# Side-chain swaps in a minibinder for a DUF177 protein

The target is a DUF177 domain-containing protein from Eubacteriales, possibly a single domain of it.

Target sequence: MLISLSEIINTKGKVEHILAPIEMEKFIYDGEAYEFARKDRVDLTITNLGKKKVLIEGSTKLSLIIFCSRCLKELEYPMDISVSKEIDLNLTEDDRVKELDEANYITGYNLDVDILIKDEIIIGFPMKVLCSEQCKGICMHCGTNLNEKSCDCDNTVLDPRMSAILDIFNNFKEV

Starting binder: NSSEAIFYKVYKPILRYLYRKQKRLLYLYEKYKKSKTKKSKKKAKIAEKKLKKVESAISQMLKVAQ

Modelled complex:
């Protein structure tokens, strides 16, 4: 949903309360699409701070369908989203790039609610989610869910790049 | 289920985590760099050091997937 900021900035001390839907049907990130299981309206408060500055405050509750990192079972992942952004509408988009301002949810005097929430989903998106701490995963050869039954496949053959990416990740997480 | 497909199911979440961390660190770096206090300048240097680590990890991850 696009919300016009024009009338808000033209009225001194204006505070606008808006319940805005998230219109995107799927969360698309890094070439993958995730379904929403819950997608509450965003409770927005937009405050005129004067001098074409606005404060955008918002909250919502949503959940995504994601997959267990080991056995690929579907899980509902809940997220509580809260945003607080102060925007200077005097700045052009070129000025925002020069200041490294991440206000891509603002175009002219319009607020894009989907982009605003998408950035918050990206920030909170889990790296690792398991269906159980004791998850056994899947067989890499036949796809059997080892939590449910066993198979007689040889599980010693792995992509040689697997240890490399795990090493990169573990080394990053030190200190 | 191929070995390649399983690799990317681990690879993609790790790369997303690193990009998320980079975005957060960029925000913090910009916030602290704008302040003139010695305390904020020290925090900006810490954020910059962490940014270099996450960018190095992302670069290595991208090379592995070639």
């Amino acid at each position: 949903m696009l919300i016009s900021l024009s009338e808000i900035i033209n009225t001194k001390g204006k505070v606008e309360h808006i319940l805005a839907p998230i219109e995107m049907e799927k969360f698309i990130y890094d070439g993958e699409a995730y379904e929403f299981a819950r997608k509450d309206r965003v409770d927005l408060t937009i405050t005129n701070l004067g001098k074409k500055k606005v404060l955008i405050e918002g909250s919502t509750k949503l959940s995504l369908i994601i997959f267990c990192s080991r056995c690929l079972k579907e899980l509902e992942y809940p997220m509580d989203i809260s945003v607080s952004k102060e925007i200077d509408l005097n700045l052009t988009e070129d000025d925002r790039v020069k200041e490294l301002d991440e206000a891509n949810y603002i175009t002219g005097y319009n607020l894009d609610v989907d982009i605003l929430i998408k950035d918050e989903i990206i920030i909170g998106f889990p790296m690792k989610v398991l269906c159980s701490e004791q998850c056994k995963g899947i067989c890499m050869h036949c796809g059997t869910n080892l939590n449910e039954k066993s198979c007689d496949c040889d599980n010693t053959v792995l992509d040689p790049r697997m240890s490399a990416i795990l090493d990169i990740f573990n080394n990053f997480k030190e200190v | 289920n191929s070995s390649e497909a399983i690799f990317y199911k681990v690879y993609k979440p790790i790369l997303r985590y690193l990009y998320r961390k980079q975005k957060r660190l960029l925000y913090l770096y910009e916030k602290y760099k704008k302040s003139k206090t010695k305390k904020s300048k020290k925090k900006a240097k810490i954020a910059e050091k962490k940014l270099k680590k996450v960018e190095s990890a992302i670069s290595q991850m991208l090379k592995v997937a070639q």

Every structure and binding effect described here is predicted by computation, not measured.

## The helical face and its margins

K49R+K53R is predicted to be tolerated, with no clear change. In the starting binder, which remains the reference, Lys49 has no steady partner and Lys53 only grazes the target's Phe172 and Val175. Both swaps preserve positive charge at the edge of helix 2, so little may be at stake. This design cannot be placed reliably on the target, leaving its contacts unknown.

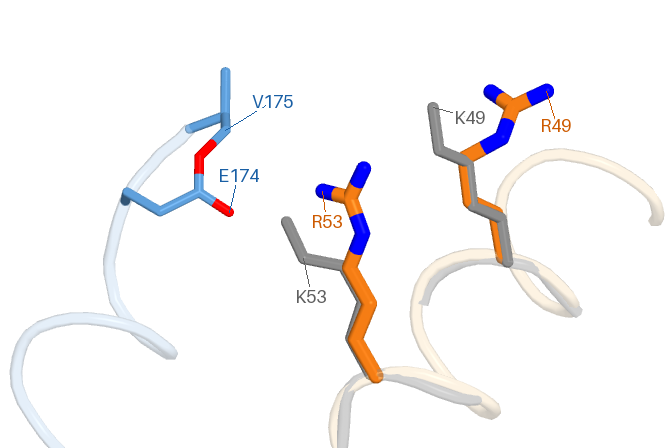
K49R+K53R overlaid on the reference pose near target Glu174 and Val175, with old side chains gray, new ones orange and target residues blue. Dashes in these pictures mark polar contacts in a single prediction; the text follows the consensus of the predictions, so the two can differ.

With I6F+E30R, predicted binding is weaker. In helix 1, Ile6 brushes the target's Met140 and Met162, and Glu30 brushes target Leu100. Added bulk or reversed charge could be responsible, but the pose is too uncertain to say.

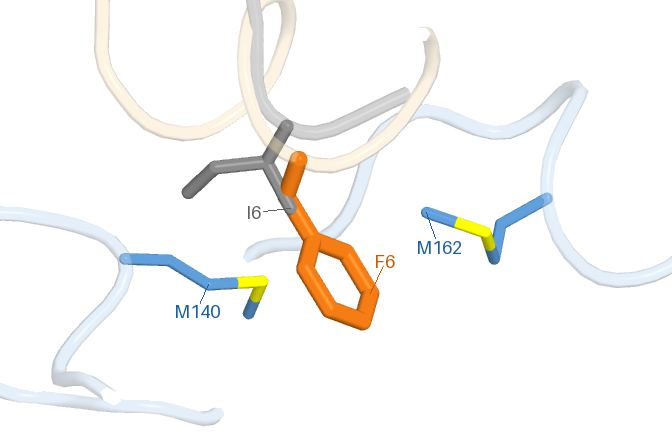
I6F overlaid on the reference pose beside target Met140 and Met162.

F7Y+E30R is predicted to be damaging. The binder's Phe7 rests against target Asp159, Arg161, Met162 and Ile165, where tyrosine's hydroxyl might be costly to bury. No dependable pose emerges, and E30R could also contribute.

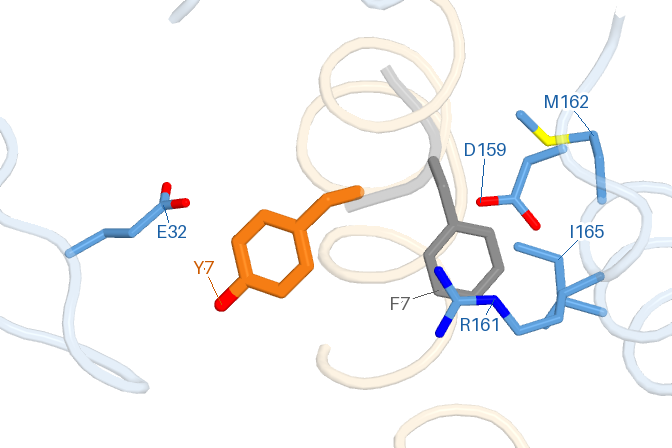
F7Y overlaid on the reference pose near target Asp159, Arg161, Met162 and Ile165.

Predicted affinity decreases with L18Q+V54Y. The binder's Leu18 and Val54 meet the target's Phe172 from opposite helices. A polar amide and a larger ring may spoil this nonpolar fit, although their placement is unresolved.

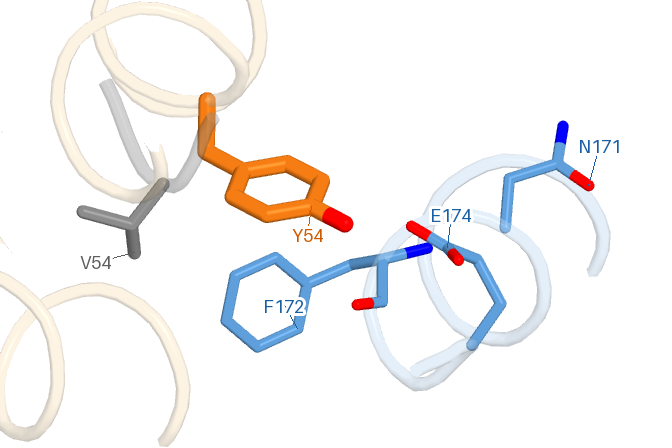
V54Y overlaid on the reference pose beside target Asn171, Phe172 and Glu174.

For F7Y+L15E, the predicted effect is negative. The binder's Leu15 has no lasting target contact, so suspicion falls again on the hydroxyl at position 7. Without a reliable pose, an effect of glutamate on the binder's own fold remains possible too.

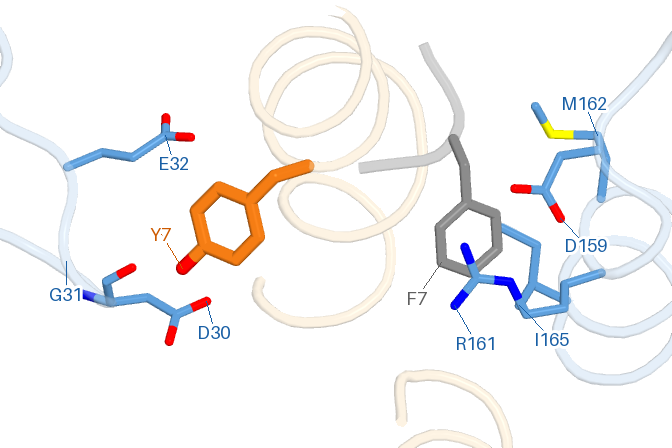
F7Y overlaid on the reference pose, with target Asp30, Glu32, Arg161 and Met162 among the residues drawn.

Y8F+Y11S weakens predicted binding. The binder's Tyr8 only skims target Arg161, whereas Tyr11 lies against target Ile165. Serine is probably too small to cover that hydrophobic side chain, though the new arrangement is uncertain.

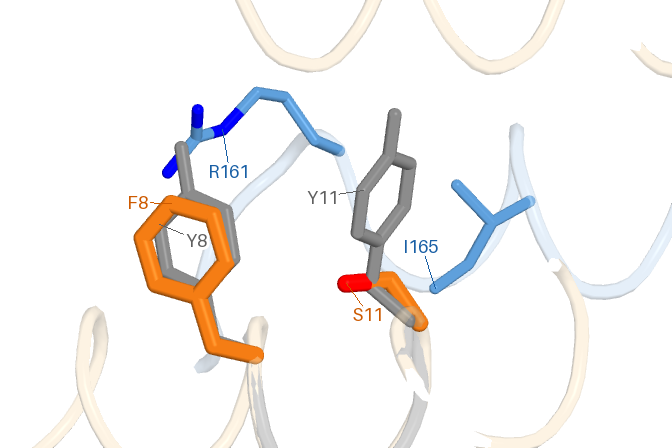
Y8F+Y11S overlaid on the reference pose near target Arg161 and Ile165.

E4L+F7Y is also predicted to be damaging, with no trustworthy pose. The binder's Glu4 sits near the like-charged target Asp159 but forms a salt bridge with target Arg161. Leucine would remove both the repulsion and the attraction. Tyr7 has now fared poorly in every pairing, without being tested alone.

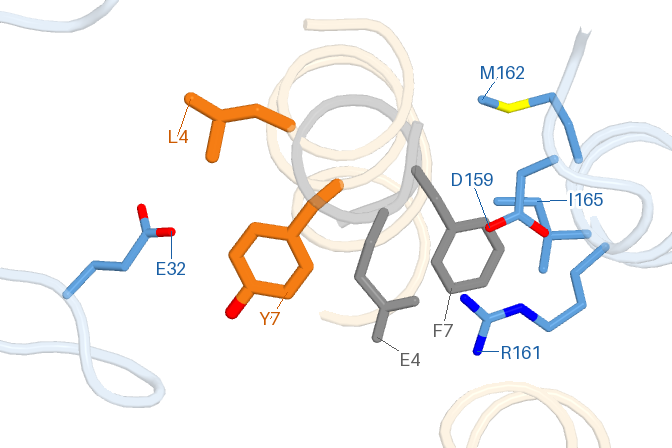
E4L+F7Y overlaid on the reference pose near target Asp159, Arg161, Met162 and Ile165.

Under K12T+A57E, predicted affinity falls. The binder's Lys12 has no regular partner, while its small Ala57 sits against target Phe172. A carboxylate plausibly suits that aromatic surface poorly, but the design's position is not well defined.

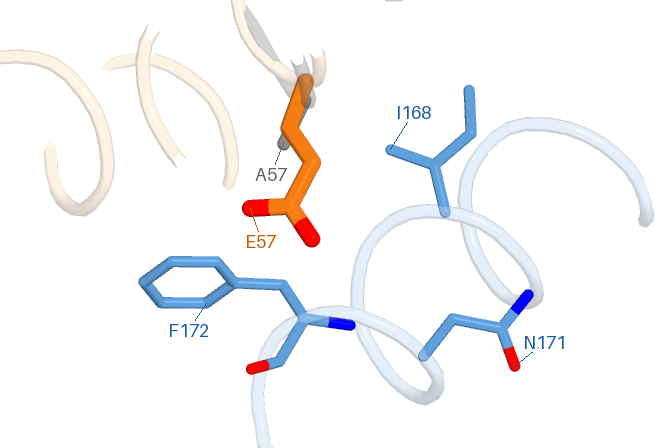
A57E overlaid on the reference pose beside target Ile168, Asn171 and Phe172.

## Around the turn between the helices

S35N+K39L is predicted to be advantageous and becomes the reference. Neither old side chain holds a steady target contact. Now Asn35, in the binder's loop, lies against target Lys85 and hydrogen-bonds to the backbone of target Glu86. Leu39, early in helix 2, covers Ser82, Val83 and Ser84 of the same target strand, and binder Tyr32 gains contact with target Ile123. An amide suits exposed backbone and leucine can shield a strand's surface, so either swap may help.

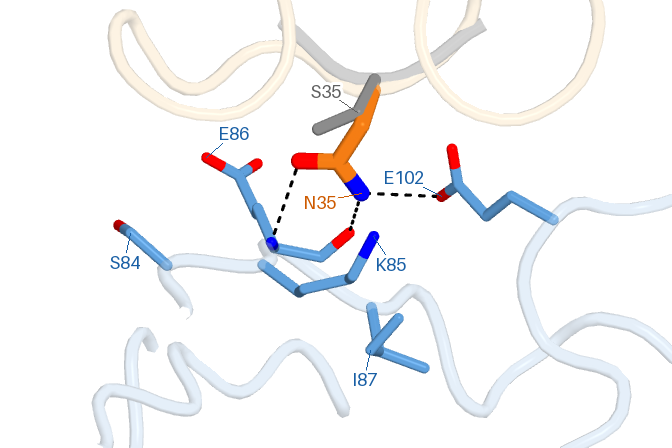
S35N near target Ser84, Lys85 and Glu86, with the old binder overlaid on the new pose.

F7S+I46F sharply decreases predicted affinity. Serine removes the ring that the binder's Phe7 sets against target Met162 and Ile165, while phenylalanine adds bulk where binder Ile46 just reaches target Ile123. The missing ring is the likelier cause, though no secure pose confirms it.

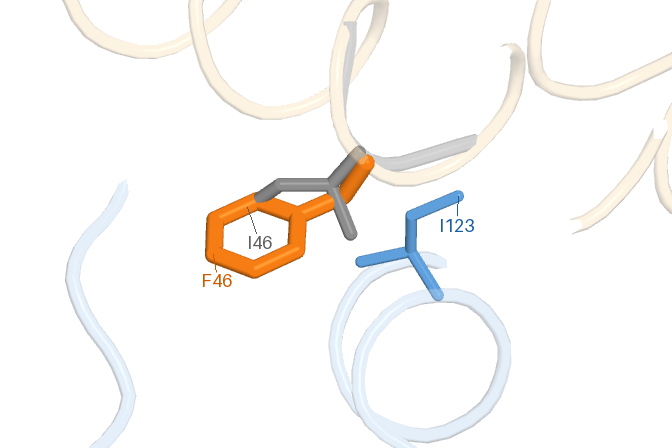
I46F overlaid on the reference pose beside target Ile123.

The predicted effect of K31H+K50S is negative. The binder's Lys31 leans on target Glu102, hydrogen-bonds to Asn104 and forms a salt bridge with Asp119. Binder Lys50 bonds to the target backbone at Ile123 and Phe125 and touches Met127. The shorter, largely uncharged replacements probably cannot do the same, although their contacts are undetermined.

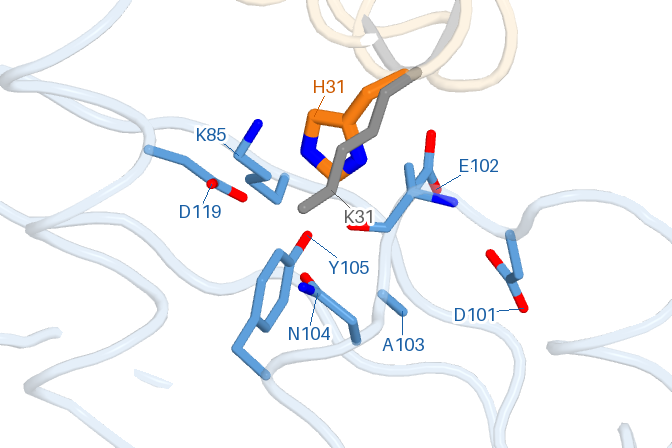
K31H overlaid on the reference pose near target Glu102, Asn104 and Asp119.

With K31H+L39D, predicted binding is again weaker and the pose uncertain. Histidine likely gives up the salt bridge to target Asp119, and aspartate puts a short, charged group where the binder's Leu39 covers the target strand. Their costs cannot be separated.

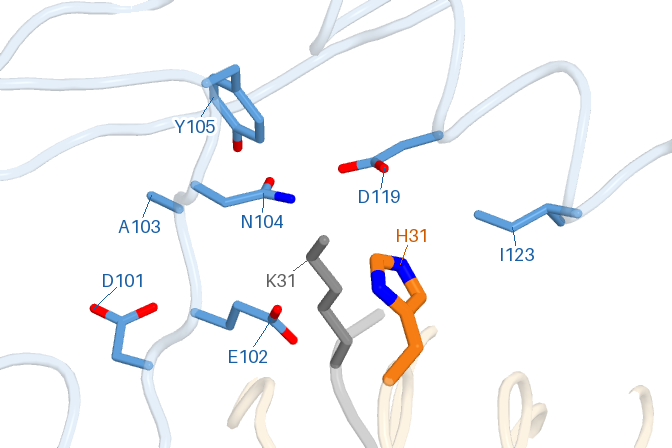
K31H with target Glu102, Asn104 and Asp119.

## The middle of helix 1

K21R+R24D greatly increases predicted affinity, and this design becomes the reference. The binder's Lys21 hydrogen-bonds to target Tyr29. Arg21 keeps that bond, lies against the ring and also bonds to the target backbone at Ile122 and Phe125, as its several donor groups allow. Asp24 preserves Arg24's contact with target Tyr29 and Ile122 and adds a hydrogen bond to Tyr29.

Elsewhere, binder Ser3 engages target Val157 and Leu158, and binder Tyr17 trades target Phe169 for Tyr29. Binder Lys50 and Lys53 lose target Met127 and Val175, respectively. The richer hydrogen bonding plausibly explains the gain, which belongs to the pair.

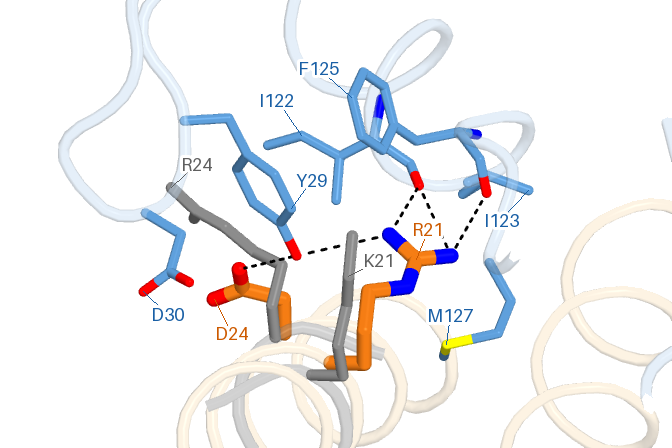
K21R+R24D near target Tyr29, Ile122 and Phe125.

I14F+K49R is predicted to be damaging. The binder's Ile14 scarcely meets target Ile165, whereas Phe14 presses against target Ile168 and Phe169. Arg49 adds only a glancing touch on target Val175. Meanwhile binder Tyr17 leaves target Asp30, and the backbone of binder Ala65 loses its hydrogen bond to target Arg161. The larger ring may be displacing other contacts.

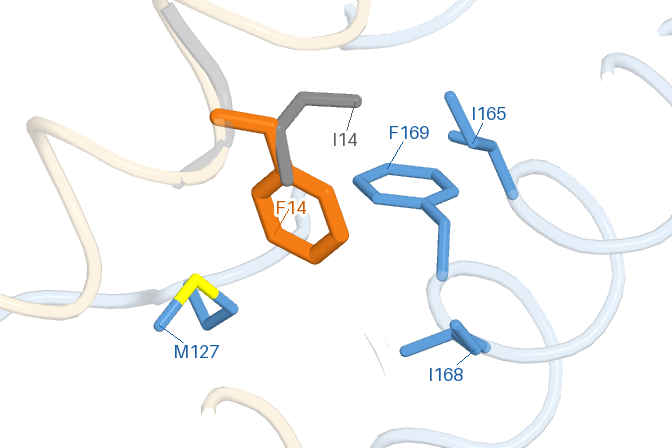
I14F among target Met127, Ile165, Ile168 and Phe169.

I14F+K31R also lowers predicted affinity. The binder's Arg31 retains Lys31's interactions and adds a bond to the backbone of target Glu102, while Phe14 contacts target Met127, Ile168 and Phe169. Binder Arg21 gains a salt bridge with target Glu174 but loses its bond to Phe125. The binder's Tyr17 and Ala65 lose the same contacts as before, pointing tentatively to Phe14.

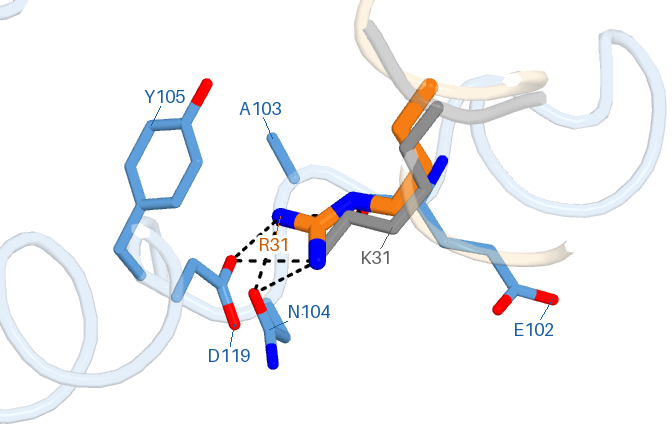
K31R near target Glu102, Asn104 and Asp119.

Predicted binding is much weaker with I14F+S40N. The binder's Ser40 bonds to both the backbone of target Ser84 and target Lys85, and Asn40 keeps only the first. Phe14 fills the same hydrophobic site, but binder Tyr17 loses target Tyr29, Asp30 and Phe125. New polar contacts from binder Arg21 and Thr37 apparently do not compensate.

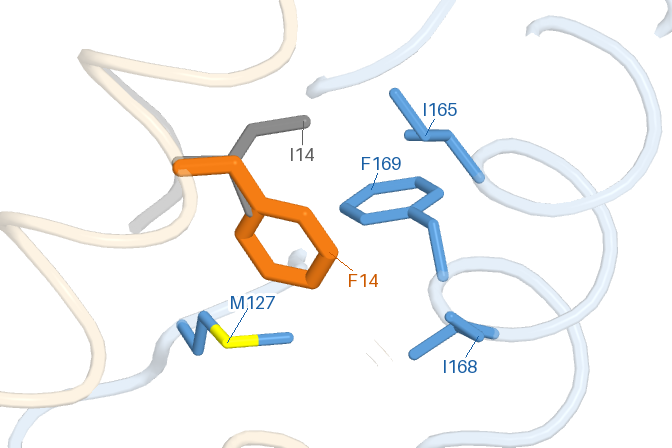
I14F beside target Met127, Ile168 and Phe169, with Ile165 also drawn.

## Along the length of helix 1

F7D+K34N is predicted to be severely damaging. The binder's Asp7 holds none of Phe7's contacts, and Asn34 only grazes target Leu100 and Glu102, where Lys34 rested on Glu102. Binder Ser3 also lets go of target Val157 and Leu158, and Ala65 of target Arg161. A short acid seems unable to anchor this end of the helix on a partly hydrophobic patch.

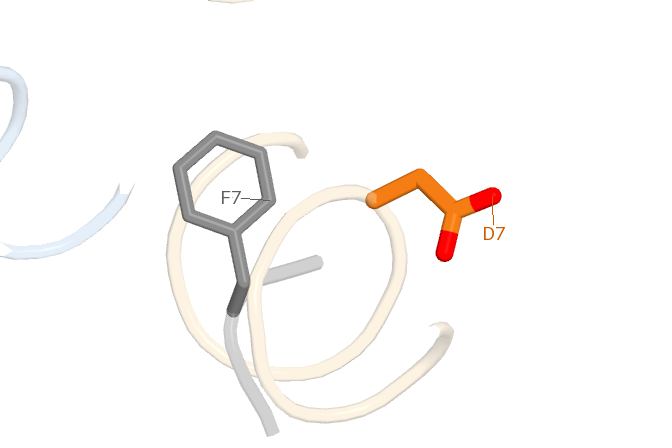
F7D with the old binder overlaid on the new pose and no target residue close enough to draw.

For F7D+D24W, the predicted effect is strongly negative. The binder's Asp7 is again without a partner, and Ser3 loses the same contacts. Trp24 still covers target Tyr29 and Ile122 but lacks Asp24's hydrogen bond, while binder Tyr17 shifts from Tyr29 toward target Met127 and Phe169. The shared F7D probably carries much of the loss, leaving tryptophan's own cost unclear.

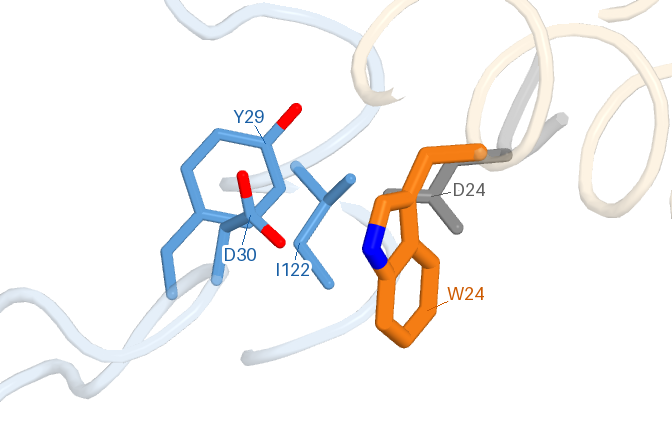
D24W near target Tyr29, Asp30 and Ile122.

## What the target wants

The best design carries S35N+K39L and K21R+R24D, with a confidently modelled interface and much stronger predicted binding than the starting binder.

Its sequence: NSSEAIFYKVYKPILRYLYRRQKDLLYLYEKYKKNKTKLSKKKAKIAEKKLKKVESAISQMLKVAQ

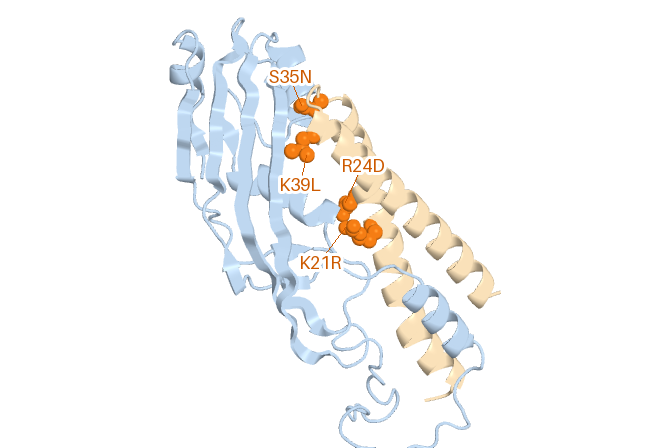
The whole complex, with the target pale blue, the binder pale orange and the side chains changed from the start as orange spheres.

The predictions favor a binder that combines nonpolar contact with well-placed hydrogen bonds. At one end they favor Phe7 against target Met162 and Ile165, supported by binder Tyr11 and the salt bridge from binder Glu4 to target Arg161. Binder Leu18 and the small Ala57 supply nonpolar surface for target Phe172.

In the middle, they favor the binder's Arg21 and Asp24 hydrogen-bonding to target Tyr29, with binder Tyr17 alongside and Arg21 also reaching the target backbone. Binder position 31 suits a long, positive side chain facing target Asp119. Along the target strand around Ser84, the preferred binder residues are an amide at 35, hydrophobic leucine at 39 and small, hydrogen-bonding serine at 40.

The predictions disfavor polar or charged replacements for binder Phe7, polar swaps facing target Phe172, histidine at 31 and phenylalanine at 14, even though that ring adds contacts. All swaps were made in pairs, so these single-position preferences remain inferences.